The target is the pentacotripeptide-repeat region of a PRORP domain-containing protein from flowering plants (Mesangiospermae). Its binding site is an extended, mostly helical surface that mixes nonpolar patches with many arginines and lysines.

Target sequence: MLKGYFRAGQIEEGWKFFLEMKKRRCEIDVATYTTVVHGLGVVGEVKRARKVFDEMVDKGVLPSVATYNALIQVLCKKDSVENAVSVFEEMLRKGYVPNSITFNVVIRGLCHKEQMEKAMEYMDMMRDNDCGPNVQTYNIVIRYFCDAGEIEKGLELLEKMSSENCLPNLDTYNILISSMFVRKKSDDMVVAGKLLIEMVDRGFMPRRLTFNRILDGLLLTGNQGFAKEILRLQTKCSRLPRQFKL

The starting design is a 69-residue minibinder with two helices: LARAILRAVIGEAEEQLRDYRQELRDLDEADDRSGKQSDEHDKRTREIHIEMDWVRGDLAFAMEIRAMF

In silico complex, binder last:
């Protein structure tokens, strides 16, 4: 709170200086406009950010993909995802080619508003535009499915990302495993243990806390045989060099 | 002007991420000491990850803009 207020003061001073540049009829390039749009977006000044974007267009300064990304981000975060989608569609009509950052911002906004079906449509659109979903894209959607209690859909996405040569990272496994601790089902602990083995097989080093929580869960749910297997894995991992502890 | 705004945004984002990562560690350590999961800690953990995702977005955009200079 207080730290964010301090940074907002610096951005507000930048805004006042930007207004002074306009009074003096200084030439303002795309990078400066984009920076102002982003800074205003960070402090939640949606209306000012939109006005700056509209001004640059009116003055014939062409927005870049980065300019559109900054505007879409603030609309998703502080306004409406519908307005963000409208700007995305304007971007396409004007012949811009969205990048993975563009798609991920819209997908995050749609997921945050619980429009998961539409978020999945945007993932399909990524594939059609030679901009396949990346690890960040999958992690966004997996997290929101898991937060909604739909862990099975998160596991389906884990399989799909592997089939597309999009390798899961440490965050991918942590999202899925932590969601299983919230649900507290016996079958979930077995799946969490299998994911832990897969993490190690892929070269990731799970944290000791993660091992301990899975071990406790397996013991509490009557999975003593599997718990012994996980304990052996934990002992083996404690002997590995530090570079395997991502 | 632009560099000053970017410096403020980057600095704030990096500090927020450091603070959130520390809070996540503190929650994990508290649950480990107690030997059980806390529903309050699980809810807070989910909230932190959502906020971190937005902050990472802000940081990524600031870095992209900085590369234009």
């Amino acid at each position: 709170m207080l730290k964010g207020y301090f940074r907002a003061g610096q951005i507000e001073e930048g805004w006042k200086f930007f207004l002074e540049m306009k009074k003096r009829r200084c030439e303002i390039d795309v990078a400066t406009y984009t920076t102002v749009v982003h800074g205003l977006g960070v402090v939640g000044e949606v209306k000012r950010a939109r006005k700056v974007f509209d001004e640059m267009v009116d003055k014939g300064v062409l927005p870049s993909v980065a300019t559109y990304n900054a505007l879409i981000q603030v609309l998703c975060k502080k306004d409406s995802v519908e307005n963000a989608v409208s700007v995305f569609e304007e971007m396409l009509r004007k012949g811009y080619v969205p990048n993975s950052i563009t798609f991920n911002v819209v997908i995050r906004g749609l997921c945050h508003k619980e429009q998961m079906e539409k978020a999945m449509e945007y993932m399909d659109m990524m594939r059609d535009n030679d901009c396949g979903p990346n690890v960040q894209t999958y992690n966004i959607v997996i997290r929101y499915f898991c937060d909604a209690g739909e862990i099975e859909k998160g596991l389906e996405l884990l399989e799909k990302m592997s089939s597309e040569n999009c390798l899961p990272n440490l965050d991918t496994y942590n999202i899925l495993i932590s969601s299983m601790f919230v649900r507290k089902k016996s079958d979930d602990m077995v799946v969490a243990g299998k994911l832990l083995i897969e993490m190690v097989d892929r070269g990731f080093m799970p944290r000791r806390l993660t091992f301990n929580r899975i071990l406790d869960g397996l013991l509490l749910t009557g999975n003593q045989g599997f718990a012994k297997e996980i304990l052996r894995l934990q002992t083996k991992c404690s002997r590995l060099p530090r570079q395997f502890k991502l | 002007l632009a560099r000053a705004i970017l410096r403020a945004v980057i600095g704030e984002a990096e500090e927020q991420l450091r603070d959130y990562r520390q809070e996540l560690r503190d929650l994990d350590e508290a649950d480990d000491r107690s030997g059980k999961q806390s529903d309050e800690h699980d809810k807070r953990t989910r909230e932190i990850h959502i906020e971190m995702d937005w902050v990472r977005g802000d940081l990524a955009f600031a870095m992209e803009i900085r590369a234009m200079f």

Binder helix 1 begins against the target's N-terminal region, near Arg7 and Thr35, and runs toward target Arg207. Helix 2 returns past target Arg143, Gln73 and His38. Nothing here is measured: the structures are predicted, and each outcome comes from comparing how favorably a model judges the interfaces. Each round makes one replacement in the running best, which is initially the starting design.

Round 1 makes E29L in helix 1, where binder Glu29 has no consistent contact with the target. Predicted binding is about the same, and the starting design remains the running best. The leucine finds no partner either, which probably explains why removing the charge matters so little. Binder Ile5, Val9 and Glu15 lose some packing elsewhere, at no evident net cost.

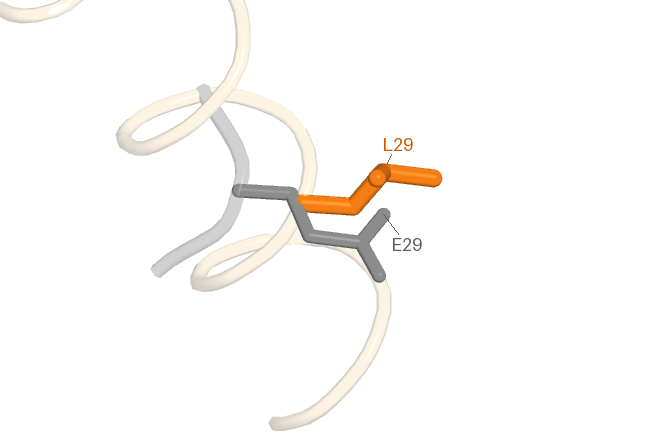
The E29L replacement, with the old side chain in gray and the new one in orange; target residues, blue in close-ups, are too distant to appear here. Here and below, any dashes link polar atoms that lie close in one sampled model; the text follows the consensus of the predictions, so the two can differ.

Round 2 tests E64N near the end of helix 2, where binder Glu64 rests against target Ala66. Computed binding holds level, and the replacement is not kept. The shorter, neutral asparagine only grazes target Ile101, suggesting that neither the charge of the glutamate nor its contact with Ala66 is essential.

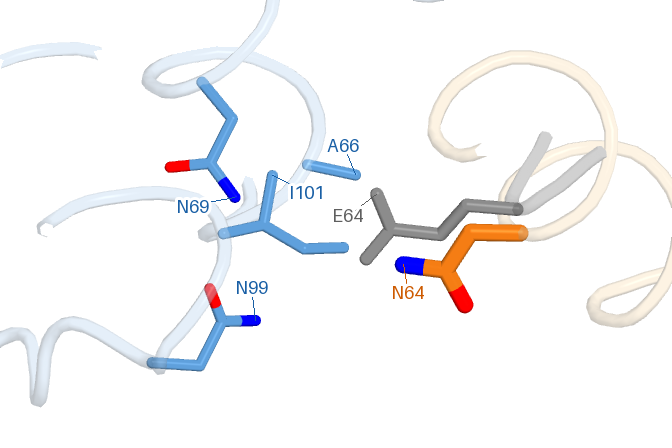
E64N beside target Ala66, Asn69, Asn99 and Ile101.

In round 3, E12L replaces a helix 1 glutamate that lies against target Arg7. Predicted affinity is higher, and this variant becomes the running best. Leu12 keeps the contact with Arg7 and also covers target Gly4. A glycine leaves the surface of its helix exposed, and the stem of an arginine is nonpolar, so a hydrophobic side chain plausibly fits here better than a carboxylate. The gain comes even though binder Arg56 now sits near the similarly charged target Arg143.

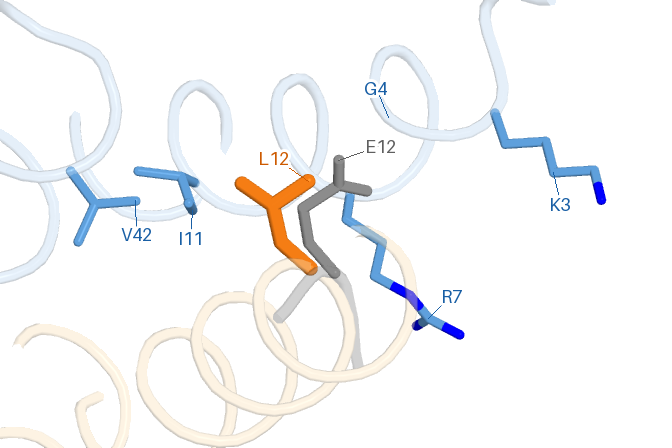
E12L among target Lys3, Gly4, Arg7, Ile11 and Val42.

Round 4 returns with E29M to binder Glu29, which still lacks a stable partner. By the model, the variant is about as likely to bind as the running best, and it is set aside. Methionine also fails to engage the target, although binder Glu15 gains packing against target Arg7. As with leucine, the added nonpolar surface seems to have nothing to cover.

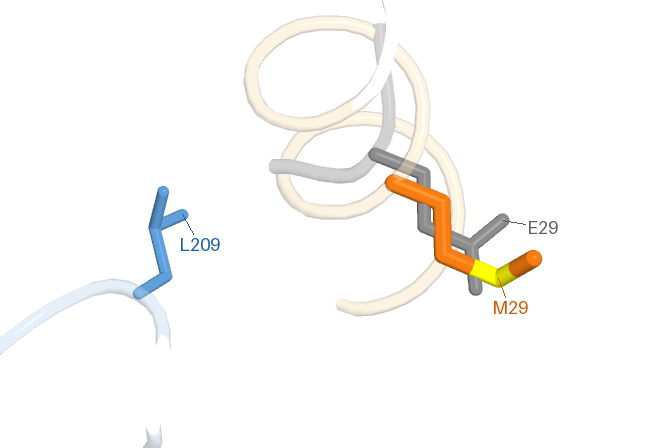
E29M with target Leu209 nearby.

Round 5 introduces W54S in helix 2. Binder Trp54 lies against target Gln73, Cys76, Lys77, Arg108 and His112, and its backbone forms a hydrogen bond to Gln73. Predicted binding is weaker, so the tryptophan stays. Serine only brushes Lys77 and Arg108, and binder Phe61 loses contact with target Gln73 and Val105. The likely cause is that a small hydroxyl side chain cannot fill the space of the broad indole ring. New contacts elsewhere, including a salt bridge from binder Arg46 to target Asp147, do not make up the loss.

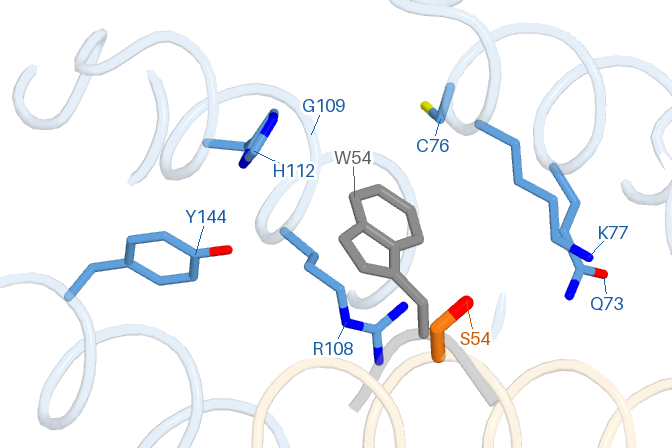
W54S surrounded by target Gln73, Cys76, Lys77, Arg108 and His112.

Round 6 applies D42Y to a binder aspartate that touches target Val182 and forms a salt bridge with target Arg213. Predicted affinity is essentially unchanged, and Asp42 is retained. Tyrosine gives up the salt bridge and lies against target Ser178 and Val182, while binder Asp32 pairs with target Arg207. These gains and losses may roughly cancel.

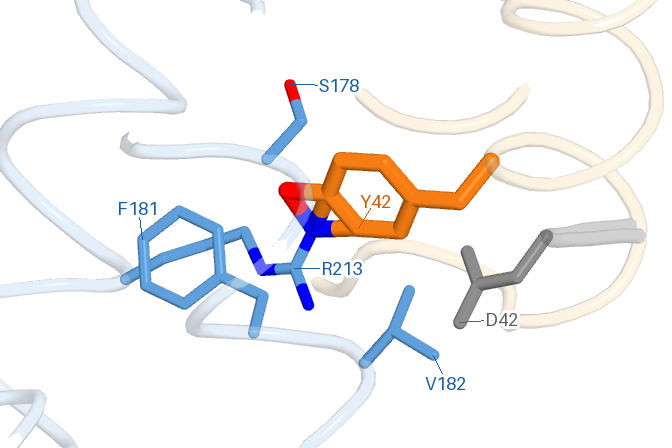
D42Y next to target Ser178, Phe181, Val182 and Arg213.

In round 7, D53T replaces the binder aspartate that pairs with target Arg143. Computed binding stays about where it was, and the running best stands. Thr53 lacks the salt bridge, but its backbone makes a hydrogen bond to target Arg108. Either that bond compensates or the ion pair contributes little, as is common for charges exposed to water.

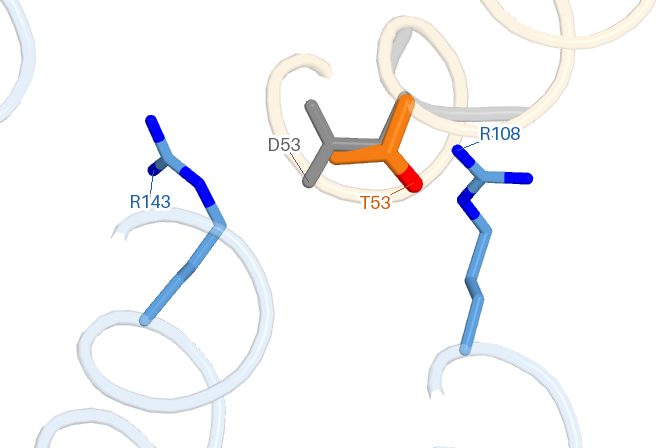
D53T with target Arg108 and Arg143.

Round 8 tests E64Q. In the running best, binder Glu64 contacts target Ala66 and Ile101 and forms hydrogen bonds with target Asn69 and Asn99. The model finds binding about equally likely, so glutamate remains. Glutamine preserves the packing and the bond to Asn69 but loses the one to Asn99. Together with the asparagine variant, this suggests that position 64 does not need a negative charge.

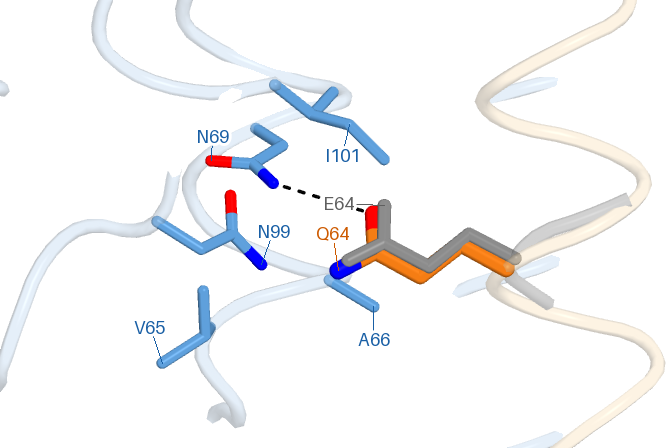
E64Q among target Val65, Ala66, Asn69, Asn99 and Ile101.

Round 9 makes R25K at a helix 1 arginine with no persistent target contact. There is no appreciable change in predicted binding, and the replacement is dropped. Lysine keeps the positive charge and likewise stays clear of the target, so the interface probably registers little difference.

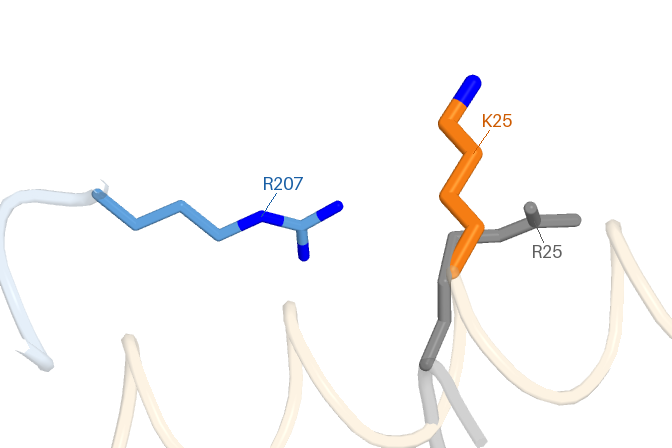
R25K in the vicinity of target Arg207.

In round 10, L12I alters the branching of binder Leu12, which covers target Gly4 and Arg7. Predicted affinity is similar, and leucine is carried forward. Isoleucine still meets Arg7 but trades Gly4 for target Val42. Since the two isomers fare alike and glutamate fares worse than leucine, nonpolar character appears to matter more here than exact shape.

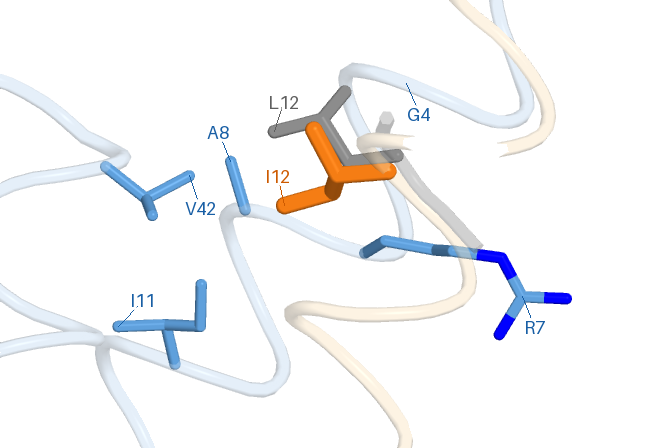
L12I amid target Gly4, Arg7, Ala8, Ile11 and Val42.

Round 11 places I50R in helix 2, where binder Ile50 makes only glancing contact with target His112, Arg143, Tyr144 and Asp147. Computed binding is much the same, and isoleucine stays. The arginine reaches Tyr144 and Asp147 and forms a salt bridge with the latter. The cost of immobilizing and partly dehydrating a long, charged side chain may offset these added contacts.

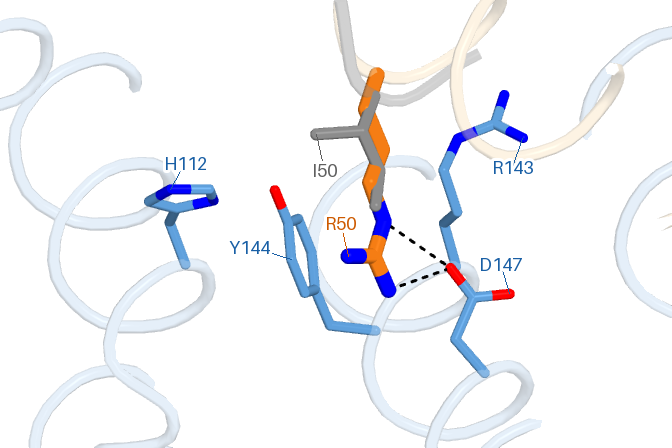
I50R facing target His112, Arg143, Tyr144 and Asp147.

Round 12 examines E15T. Binder Glu15 lies against target Lys3 and forms a salt bridge with target Arg7. The variant about matches the running best in predicted binding and is not adopted. Threonine retains only the Lys3 contact, which implies that the ion pair adds little overall.

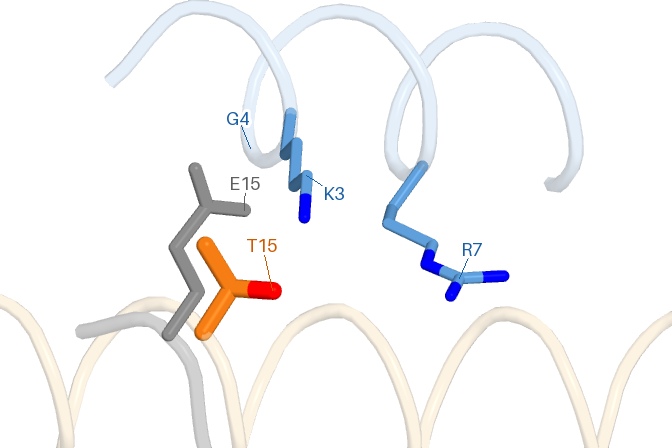
E15T alongside target Lys3, Gly4 and Arg7.

Round 13 shortens the same binder glutamate with E15D, starting from the same contacts with target Lys3 and Arg7. Predicted affinity shows no clear shift, so Glu15 remains. Aspartate touches both residues and maintains the salt bridge. Keeping the charge thus fares about the same as removing it, consistent with a permissive position.

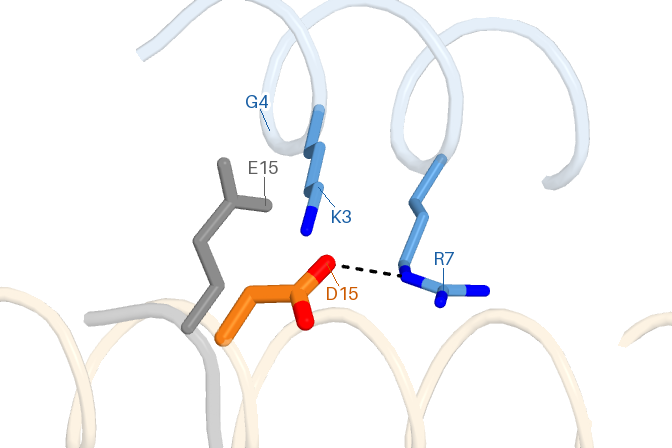
E15D with target Lys3, Gly4 and Arg7.

Round 14 makes F61I in helix 2, where the ring of binder Phe61 contacts target His38, Asn69, Gln73, Ile101 and Val105. Computed binding goes up by a large margin, and the variant becomes the running best. Ile61 keeps His38, Asn69 and Gln73, gives up Ile101 and Val105, and reaches target Ala70.

Nearby, binder Ala60 now meets target Ile101 and the backbone of binder Asp53 bonds to target Arg108, while farther away binder Asp39 loses its salt bridge to target Lys184. A reasonable inference is that the compact, branched side chain fits this spot better than the rigid ring and lets helix 2 settle against the target.

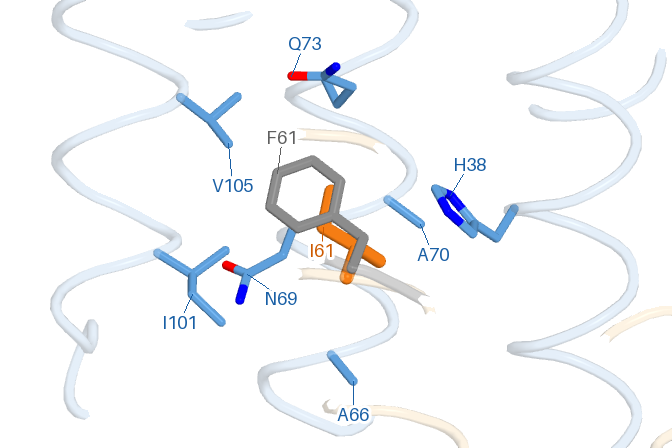
F61I among target His38, Asn69, Ala70, Gln73, Ile101 and Val105.

In round 15, D32L replaces an aspartate late in binder helix 1 that just skims target Leu209. Predicted binding is stronger, and the replacement joins the running best. Leu32 sits against target Arg208 and Leu209, probably giving the arginine stem and the leucine a nonpolar partner that aspartate could not provide. Binder Asp28 and Asp31 also close on Leu209. Target Arg213 gains a salt bridge with binder Asp42 and loses a hydrogen bond with binder Gln37.

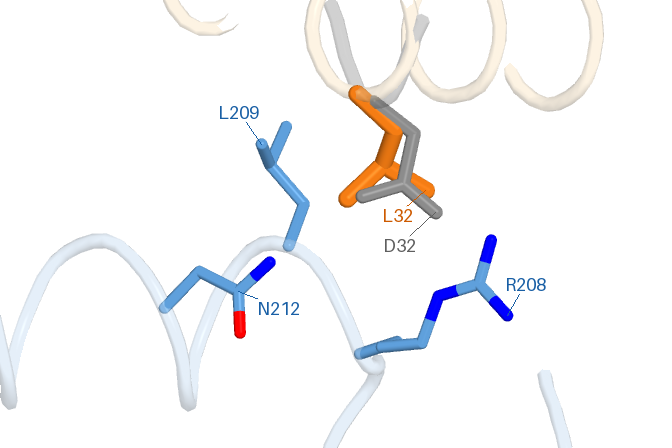
D32L beside target Arg208, Leu209 and Asn212.

Round 16 tests H49E at a binder histidine that leans on target Arg143. By the model, the design is neither clearly more nor clearly less likely to bind, and histidine is kept. Glutamate exchanges the packing for a salt bridge with the same arginine, apparently an interaction of similar worth.

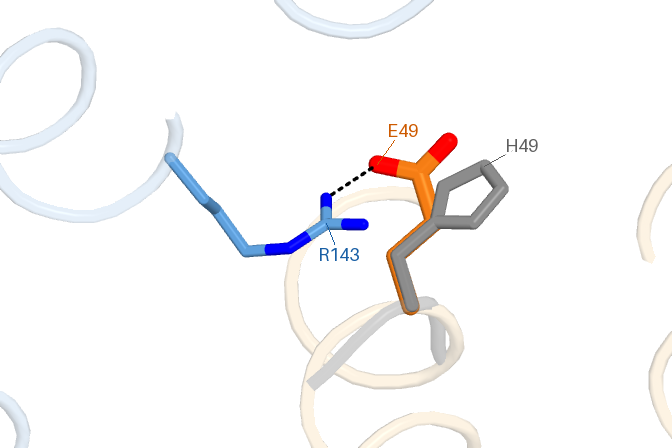
H49E opposite target Arg143.

Round 17 introduces E15W. Binder Glu15 now contacts target Lys3 and Arg7, with a salt bridge to Arg7 and a hydrogen bond to the backbone of target Gly4. Predicted affinity remains about level, leaving the running best unchanged. Tryptophan loses the polar interactions and spreads over target Met1, Lys3 and Gly4. Small, acidic and aromatic side chains all fare alike here, so the position seems to select little for size or charge.

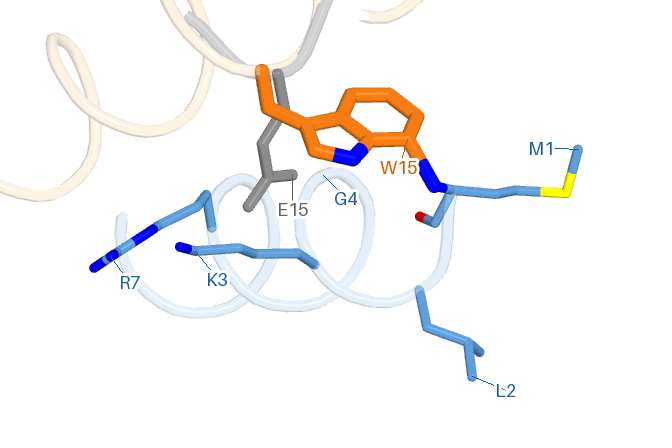
E15W near target Met1, Leu2, Lys3, Gly4 and Arg7.

The best design of the series carries E12L+D32L+F61I, and its predicted binding is far stronger than that of the start, with a confidently modelled interface.

Final sequence: LARAILRAVIGLAEEQLRDYRQELRDLDEADLRSGKQSDEHDKRTREIHIEMDWVRGDLAIAMEIRAMF

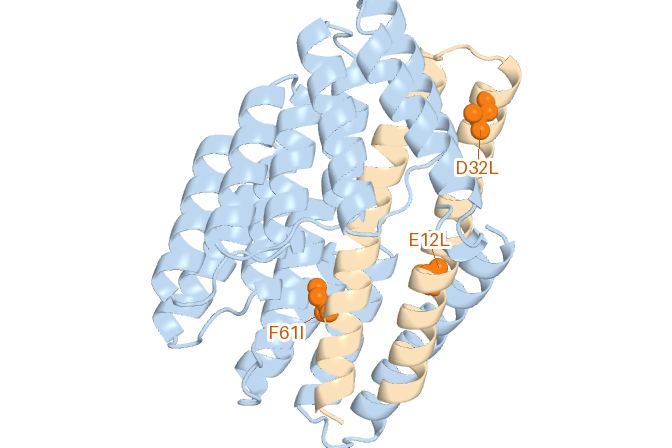
The whole final complex, with the target in pale blue, the binder in pale orange and the side chains that differ from the start as orange spheres.

For this target, the predictions favor well-fitted nonpolar side chains spread along both binder helices. On helix 2, position 54 does better with a broad tryptophan, lying against target Gln73, Cys76, Lys77, Arg108 and His112, than with serine. Position 61 does much better with a compact isoleucine, beside target His38, Asn69 and Ala70, than with phenylalanine. On helix 1, leucine or isoleucine is favored at position 12, next to target Arg7, and leucine at position 32, against target Arg208 and Leu209. Binder Leu1, Ile5, Ile65, Met68 and Phe69 add nonpolar contacts, and Asp58 bonds to target His38 and Gln73, but these positions are untested.

The choices to avoid are a small polar residue at binder position 54, phenylalanine at 61, and the acidic residues at 12 and 32, even though target arginines lie close to both. Adding or removing salt bridges at binder positions 15, 42, 49, 50 and 53 leaves predicted affinity about the same, as do the amides at 64 and the replacements at the noncontacting positions 25 and 29. Although the site is rich in positive charge, computed binding responds more to shape and nonpolar fit than to charge pairing.